# Side-chain replacements in a minibinder against EPAC-1

The target was Rap guanine nucleotide exchange factor 1 (epac-1) from *Caenorhabditis elegans*.

Target sequence: CGYSVMAGKAEKILEYVLETRIDALGDDISELDVFVEDFILTHDAFMPDNTVCNFLKSYYFRTPYRATRDSITDSCTEEVRCKRRVVQFVYVWCSLLRVNFFLNPVTNSFVEELFCHVIDDRKRLGGMEDILTRIGSIR

Starting binder sequence: DPYKLSRKAQQYLSEGQHDRALDVLEKALSIDPDDPYVWWFMGWVYRKMGDLEKAAEHFERAVELAPDAELYLRFLAAVYEELGRKEEAEKLYERARELE

The two are predicted to dock like this:
């Protein structure tokens, strides 16, 4: 098993969590989800905190492609959805780890960086108010 | 250092070493026996091991120490459901919803 094979699997797992488990929570992100719990508490062996944060940042800035070029509104909505997924995942992560999330300099620093990105994006993108509220409640 | 102990427990869990995870969490409790996070974490480990009675016991302590922690209420309620204690679970889910 090579290093690159493990990295590819970890990224696919986190992508699945964002697109399926976090989306299924919707606005009620205080609900339990065993898959998300397991990932948050055991990921360090296969995806260290800094690697998780780097992937989340990459995902946050995705500009989704479409099979057709017919709907710019759908592209902008999907861009905001990617940002929402990342912020919602971080909120659950913080809620489970509580104080230990902030004692970890990697995750603590990432929240600060993410907050700045949300503020910048609110200047350009509609539909960011709930996301700003959520990331602000973490800080 | 409780944070370092909690991180070590996570490492043991990722390696499937539940007993070792519990050992280090017990050390964290010897440092601060009133830390609701450590009680919750031990409950979570016991639940993963299938020991629902011990999971409930530890989640109960976490809820006692942090009665307004919505997620701890939901973890305890879920374990009560698995134990067949539906009325107790429903009361806890109701409390958790009131805190949302």
């Amino acid at each position: 098993c090579g290093y690159s094979v493990m990295a590819g699997k970890a990224e696919k797992i986190l992508e699945y969590v964002l697109e399926t488990r976090i989306d299924a929570l919707g606005d009620d992100i205080s609900e339990l989800d065993v898959f998300v719990e397991d990932f948050i508490l055991t990921h360090d062996a296969f995806m260290p905190d800094n690697t998780v944060c780097n992937f989340l940042k990459s995902y946050y800035f995705r500009t989704p492609y479409r099979a057709t070029r017919d709907s710019i509104t759908d592209s902008c909505t999907e861009e905001v959805r990617c940002k929402r997924r990342v912020v919602q995942f971080v909120y659950v992560w913080c809620s489970l780890l509580r104080v230990n999330f902030f004692l970890n300099p990697v995750t603590n620093s990432f929240v600060e960086e993410l907050f700045c990105h949300v503020i910048d994006d609110r200047k350009r993108l509609g539909g960011m108010e709930d996301i700003l509220t959520r990331i602000g409640s973490i800080r | 250092d409780p944070y370092k102990l909690s991180r070590k427990a996570q490492q043991y869990l990722s390696e499937g070493q539940h007993d070792r995870a519990l050992d280090v969490l017990e050390k964290a409790l010897s440092i601060d026996p009133d830390d609701p996070y450590v009680w919750w974490f031990m409950g979570w480990v016991y639940r993963k091991m299938g020991d629902l009675e011990k999971a409930a016991e530890h989640f109960e302590r976490a809820v006692e120490l942090a009665p307004d922690a919505e997620l701890y209420l939901r973890f305890l309620a879920a374990v009560y459901e698995e134990l067949g204690r539906k009325e107790e679970a429903e009361k806890l889910y109701e409390r958790a919803r009131e805190l949302e």

All structures and binding outcomes described here were computed, and none was measured.

## 1. R74N

R74, in the binder's fifth helix, rested against S30 in a target loop. With R74N, predicted engagement with the target faded sharply.

The variant could not be placed reliably on the target. Asparagine is shorter than arginine and uncharged, so the loss of reach, charge or both may have mattered. The starting sequence remained the working design.

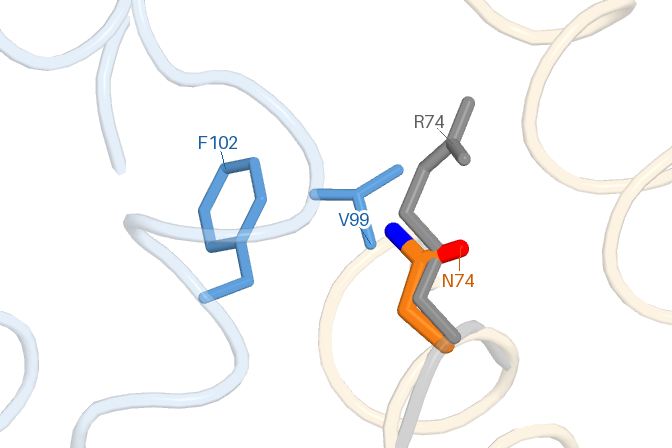
R74N with the old binder laid onto the new pose, showing the old side chain in gray, the new one in orange, and target V99 and F102 in blue. Here and below, any dashes link polar atoms that lie close in one sampled model; the text follows the consensus of the predictions, so the two can differ.

## 2. E70N

Binder E70, also in helix 5, only grazed target S30. In the model, E70N seemed inconsequential for binding, and it was not kept.

N70 had no lasting contact with the target. Among other shifts, binder R47 gained a salt bridge to target E37, while binder R7 lost one to target D44. Position 70 probably contributed little with either side chain.

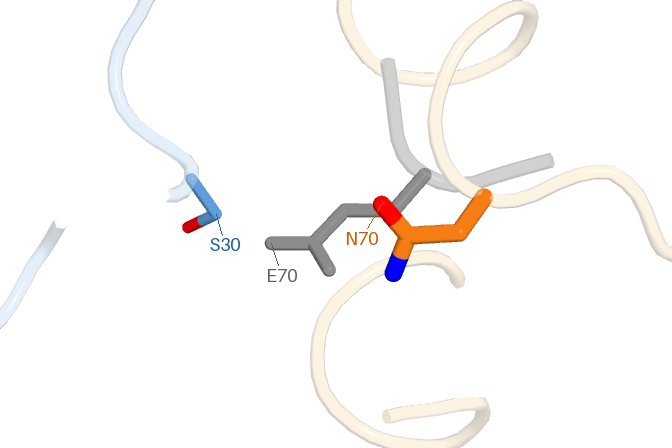
E70N beside target S30.

## 3. R74K

Lysine replaced the binder arginine that lay against target S30. The computed result for R74K was far tighter binding, and this variant became the working design.

K74 stayed against S30 and added a hydrogen bond to it. Lysine keeps the positive charge and much of the reach, and its compact amino tip may suit this loop better than arginine's broad, flat end.

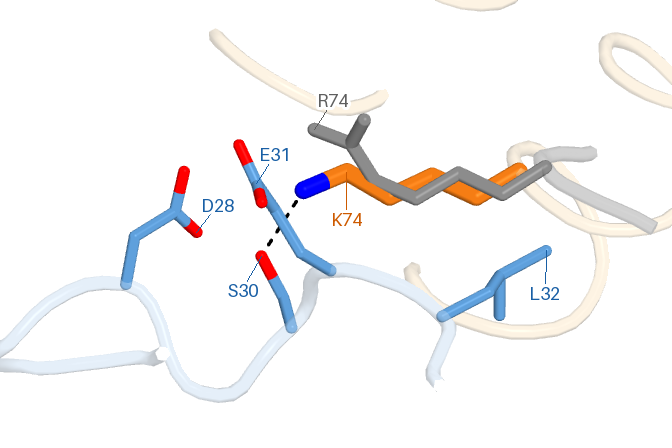
R74K with target D28, S30, E31 and L32.

## 4. F41Y

Binder F41, in helix 3, made a nonpolar contact with target L41. The predicted effect of F41Y was strongly unfavorable, and phenylalanine stayed.

No dependable bound arrangement emerged. Tyrosine adds only a hydroxyl, which may have crowded the site or been buried without a hydrogen-bonding partner.

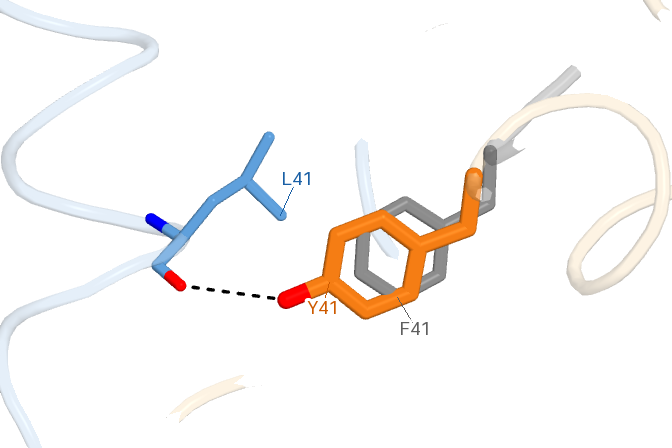
Binder F41Y beside target L41.

## 5. W44I

W44, in binder helix 3, lay against target E37, D38 and L41 and donated a hydrogen bond to E37. The model suggested that W44I severely hindered recognition, so the working design was unchanged.

The variant's position on the target was uncertain. Isoleucine has neither tryptophan's broad ring nor its NH donor, and probably could not serve a patch that mixes acidic and nonpolar groups.

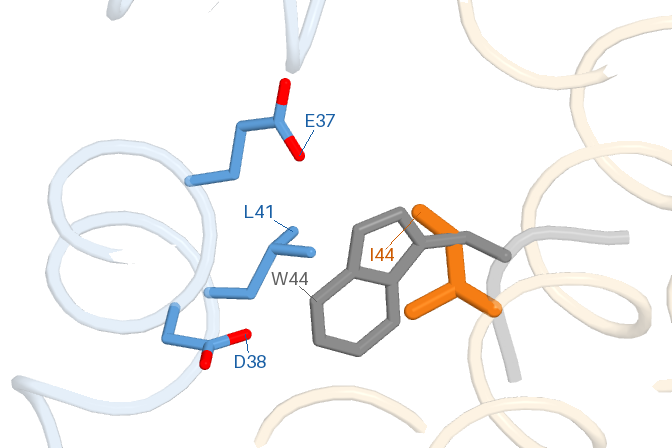
W44I with target E37, D38 and L41.

## 6. A69D

A69, in a binder loop, made only glancing contact with target R98. In sum, A69D was a predicted improvement, and it joined R74K in the working design.

D69 formed a salt bridge with R98, plausibly helping by giving that positive charge a partner. Binder Y37 also gained contact with R98 while losing target N100, and binder S14 reached target A45.

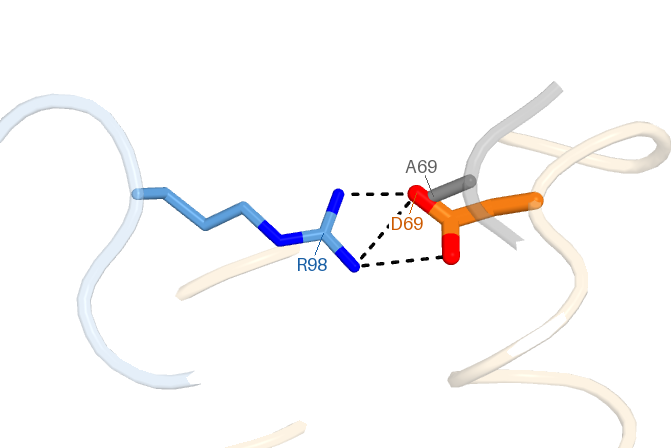
A69D beside target R98.

## 7. S6W

Binder S6, in helix 1, was hydrogen-bonded to target N100. With S6W, modelled engagement intensified, and the replacement was carried forward.

W6 gave up the hydrogen bond but lay against both N100 and target L97. Covering the leucine with a large ring was probably worth more than a small polar contact for which water competes.

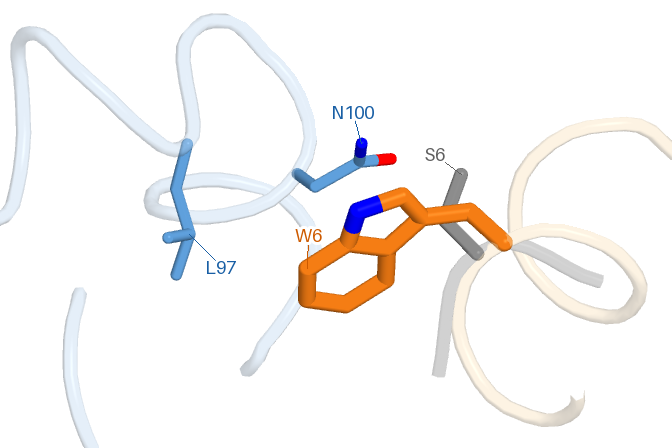
S6W with target L97 and N100.

## 8. Q10K/K74Q

Binder Q10, in helix 1, donated a hydrogen bond to the backbone of target L41. Binder K74 by now bonded to both the side chain and backbone of target S30 and touched target L32. Placed in the working design, Q10K/K74Q was predicted to be highly unfavorable, and neither replacement was kept.

The model gave no trustworthy complex. Removing the charge at position 74 was a plausible cause, in line with R74N, but the two replacements' effects could not be separated.

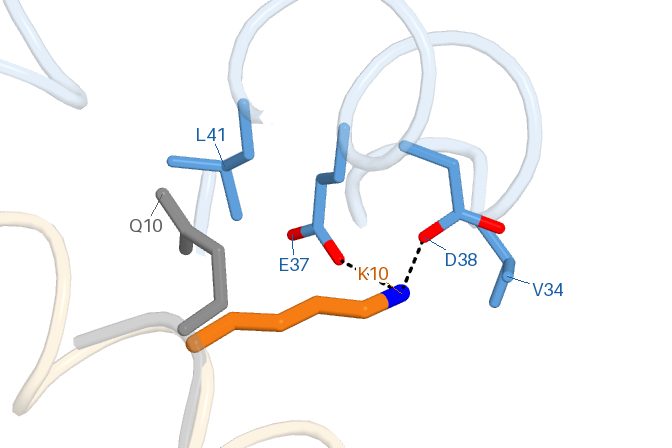
Q10K with the old binder laid onto the new pose, showing target V34, E37, D38 and L41.

## 9. K74D

Aspartate replaced the binder lysine that contacted target S30 and L32. Computed binding for K74D was far weaker, so lysine stayed.

Again the binder could not be positioned with confidence. Aspartate is short, cannot donate lysine's hydrogen bonds, and may be repelled by target D28 and E31. Together, the variants at position 74 suggested a preference for a long, positive side chain.

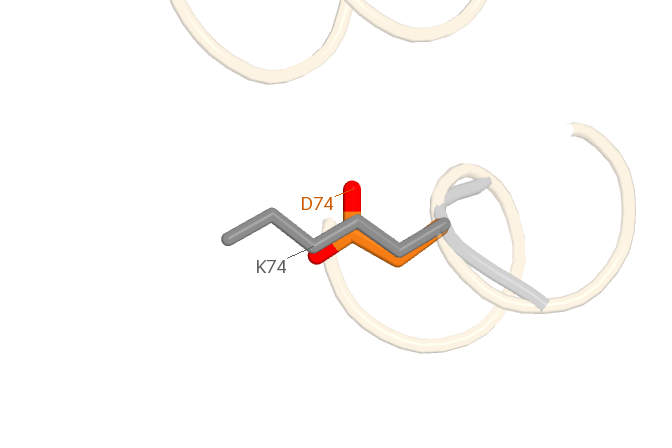
K74D with the old binder laid onto the new pose and no target residue near enough to draw.

## 10. Q10R/A78R

Binder Q10 bonded to the backbone of target L41, while binder A78, in helix 5, just brushed target L32. The predicted effect of Q10R/A78R was slightly favorable, and both entered the working design.

R10 formed hydrogen bonds to target H43 and the backbones of target I40 and L41. R78 settled against L32 and made a salt bridge with target E37. Binder R7 lost its salt bridge to target D49, perhaps offsetting part of the benefit. Both arginines reached new partners, but neither could be credited alone.

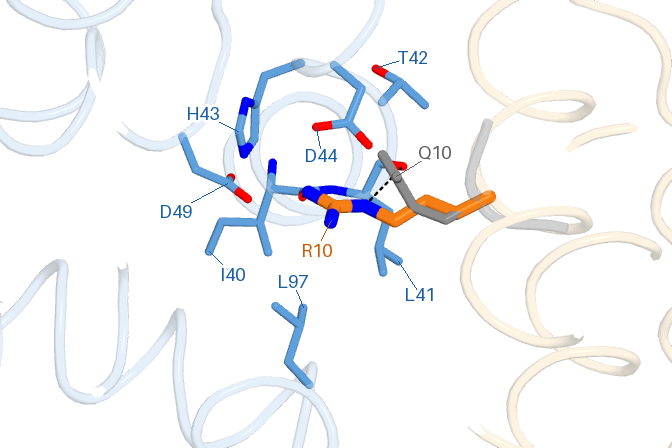
Q10R with target I40, L41, T42, H43, D44, D49 and L97.

## 11. Y3Q

Y3, in binder helix 1, spanned target N100, L103 and N104. The model suggested that Y3Q had little effect on recognition, and tyrosine was retained.

Q3 kept only the L103 contact, and binder R10 lost its bond to target H43. However, binder R10 and W40 gained contact with target L41, as did binder Y37 with target L96. These adjustments may have compensated for the missing ring.

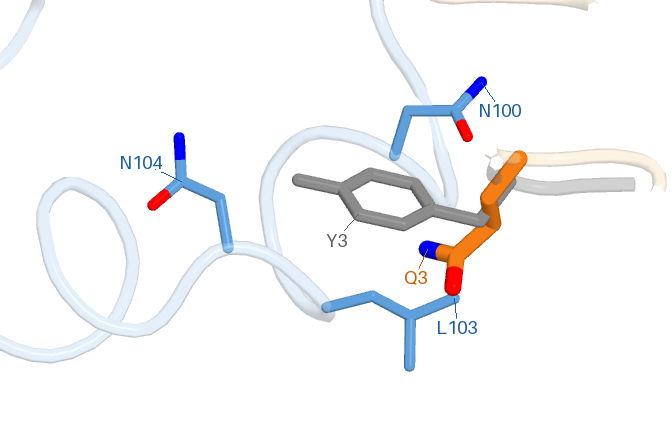
Y3Q with target N100, L103 and N104.

## 12. R10Q/Y72K

Binder R10 was hydrogen-bonded to target I40, L41 and H43, and binder Y72, in helix 5, leaned on target R98. R10Q/Y72K amounted to a large predicted setback and was dropped.

Q10 only skimmed I40 and L41, and K72 found no stable partner. Binder Y37 and W40 lost contacts with target L96, although binder R7 regained salt bridges to target D44 and D49. Trading a ring for a positive charge beside R98 may have been costly, but the simultaneous reversion at position 10 left the cause unresolved.

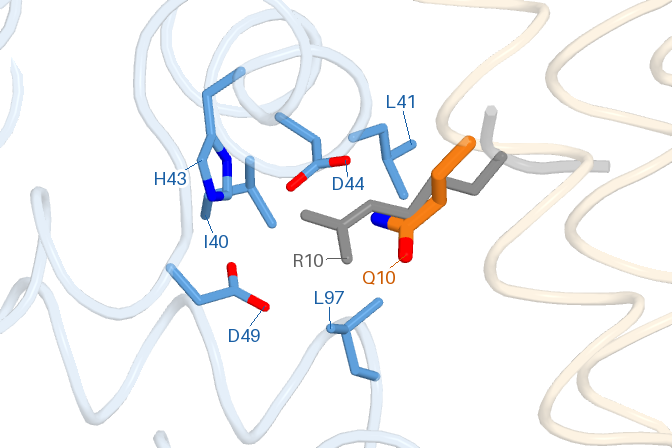
R10Q with target I40, L41, H43, D44, D49 and L97.

## 13. Y3T/R78K

Binder Y3 covered target N100, L103 and N104, while binder R78 touched target L32 and paired with target E37. With Y3T/R78K, predicted engagement faded, and the working design stood.

T3 kept only faint contact with N100 and L103. K78 lost the salt bridge and scarcely reached L32, from which binder K74 also withdrew. Binder R47 paired with E37 instead. Reduced contact at either replaced position could have explained the decline.

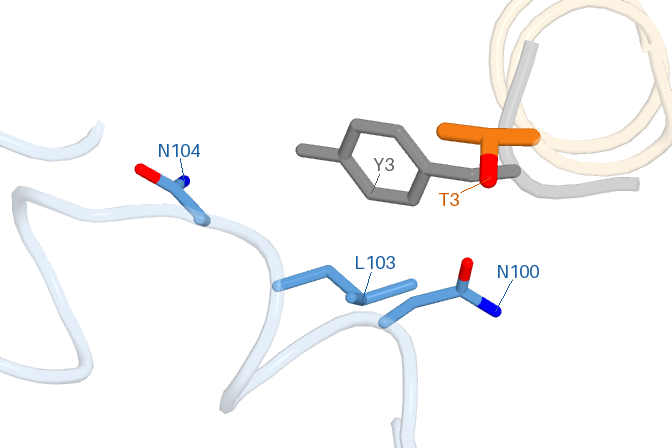
Y3T with target N100, L103 and N104.

## 14. F41L

Leucine replaced binder F41, whose ring sat against target L41. F41L seemed inconsequential for predicted binding and was not adopted.

The new leucine preserved that contact, while binder R10 exchanged its backbone hydrogen bonds for a salt bridge to target D49. Alongside F41Y, this suggested that nonpolar character mattered more here than an aromatic ring.

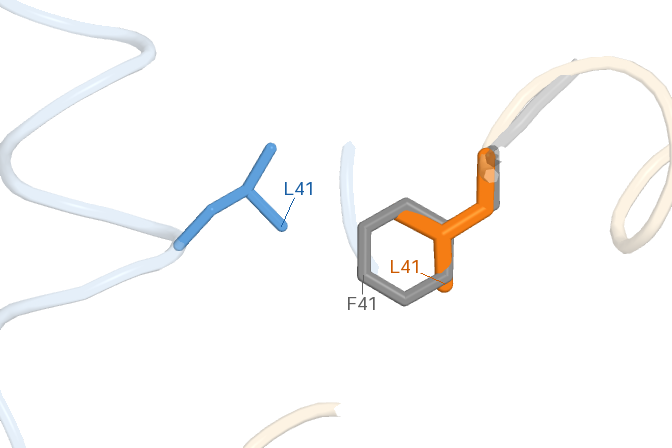
Binder F41L beside target L41.

## The final design and what the predictions favor

The best design was variant 10, carrying S6W/Q10R/A69D/R74K/A78R. It was predicted to bind far better than the start, with a confidently modelled interface.

Final binder sequence: DPYKLWRKARQYLSEGQHDRALDVLEKALSIDPDDPYVWWFMGWVYRKMGDLEKAAEHFERAVELAPDDELYLKFLARVYEELGRKEEAEKLYERARELE

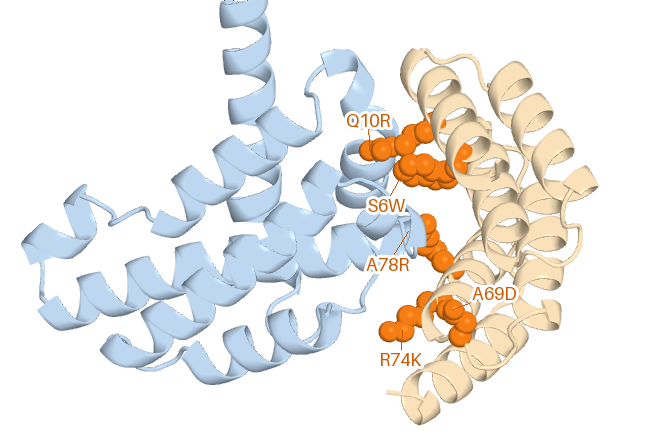
The final complex, with the target in pale blue, the binder in pale orange, and side chains that differ from the start as orange spheres.

The predictions favor nonpolar cover for target L41, L96 and L97: tryptophan at binder positions 6 and 44, and phenylalanine or leucine at 41. Binder Y37, W40 and F75 also covered this surface, though they were never varied.

Around that core, they favor complementary polar groups, chiefly binder K74 for the target's S30 loop and binder D69 for target R98, with binder Y72 alongside. Arginines at binder positions 10 and 78 offered a slight joint benefit, and the untested binder K48 paired with target D38. Binder position 3 tolerated glutamine, and position 70 asparagine.

On the binder, the predictions argue against asparagine or aspartate at 74, tyrosine at 41 and isoleucine at 44, as well as the pairs Q10K/K74Q, R10Q/Y72K and Y3T/R78K.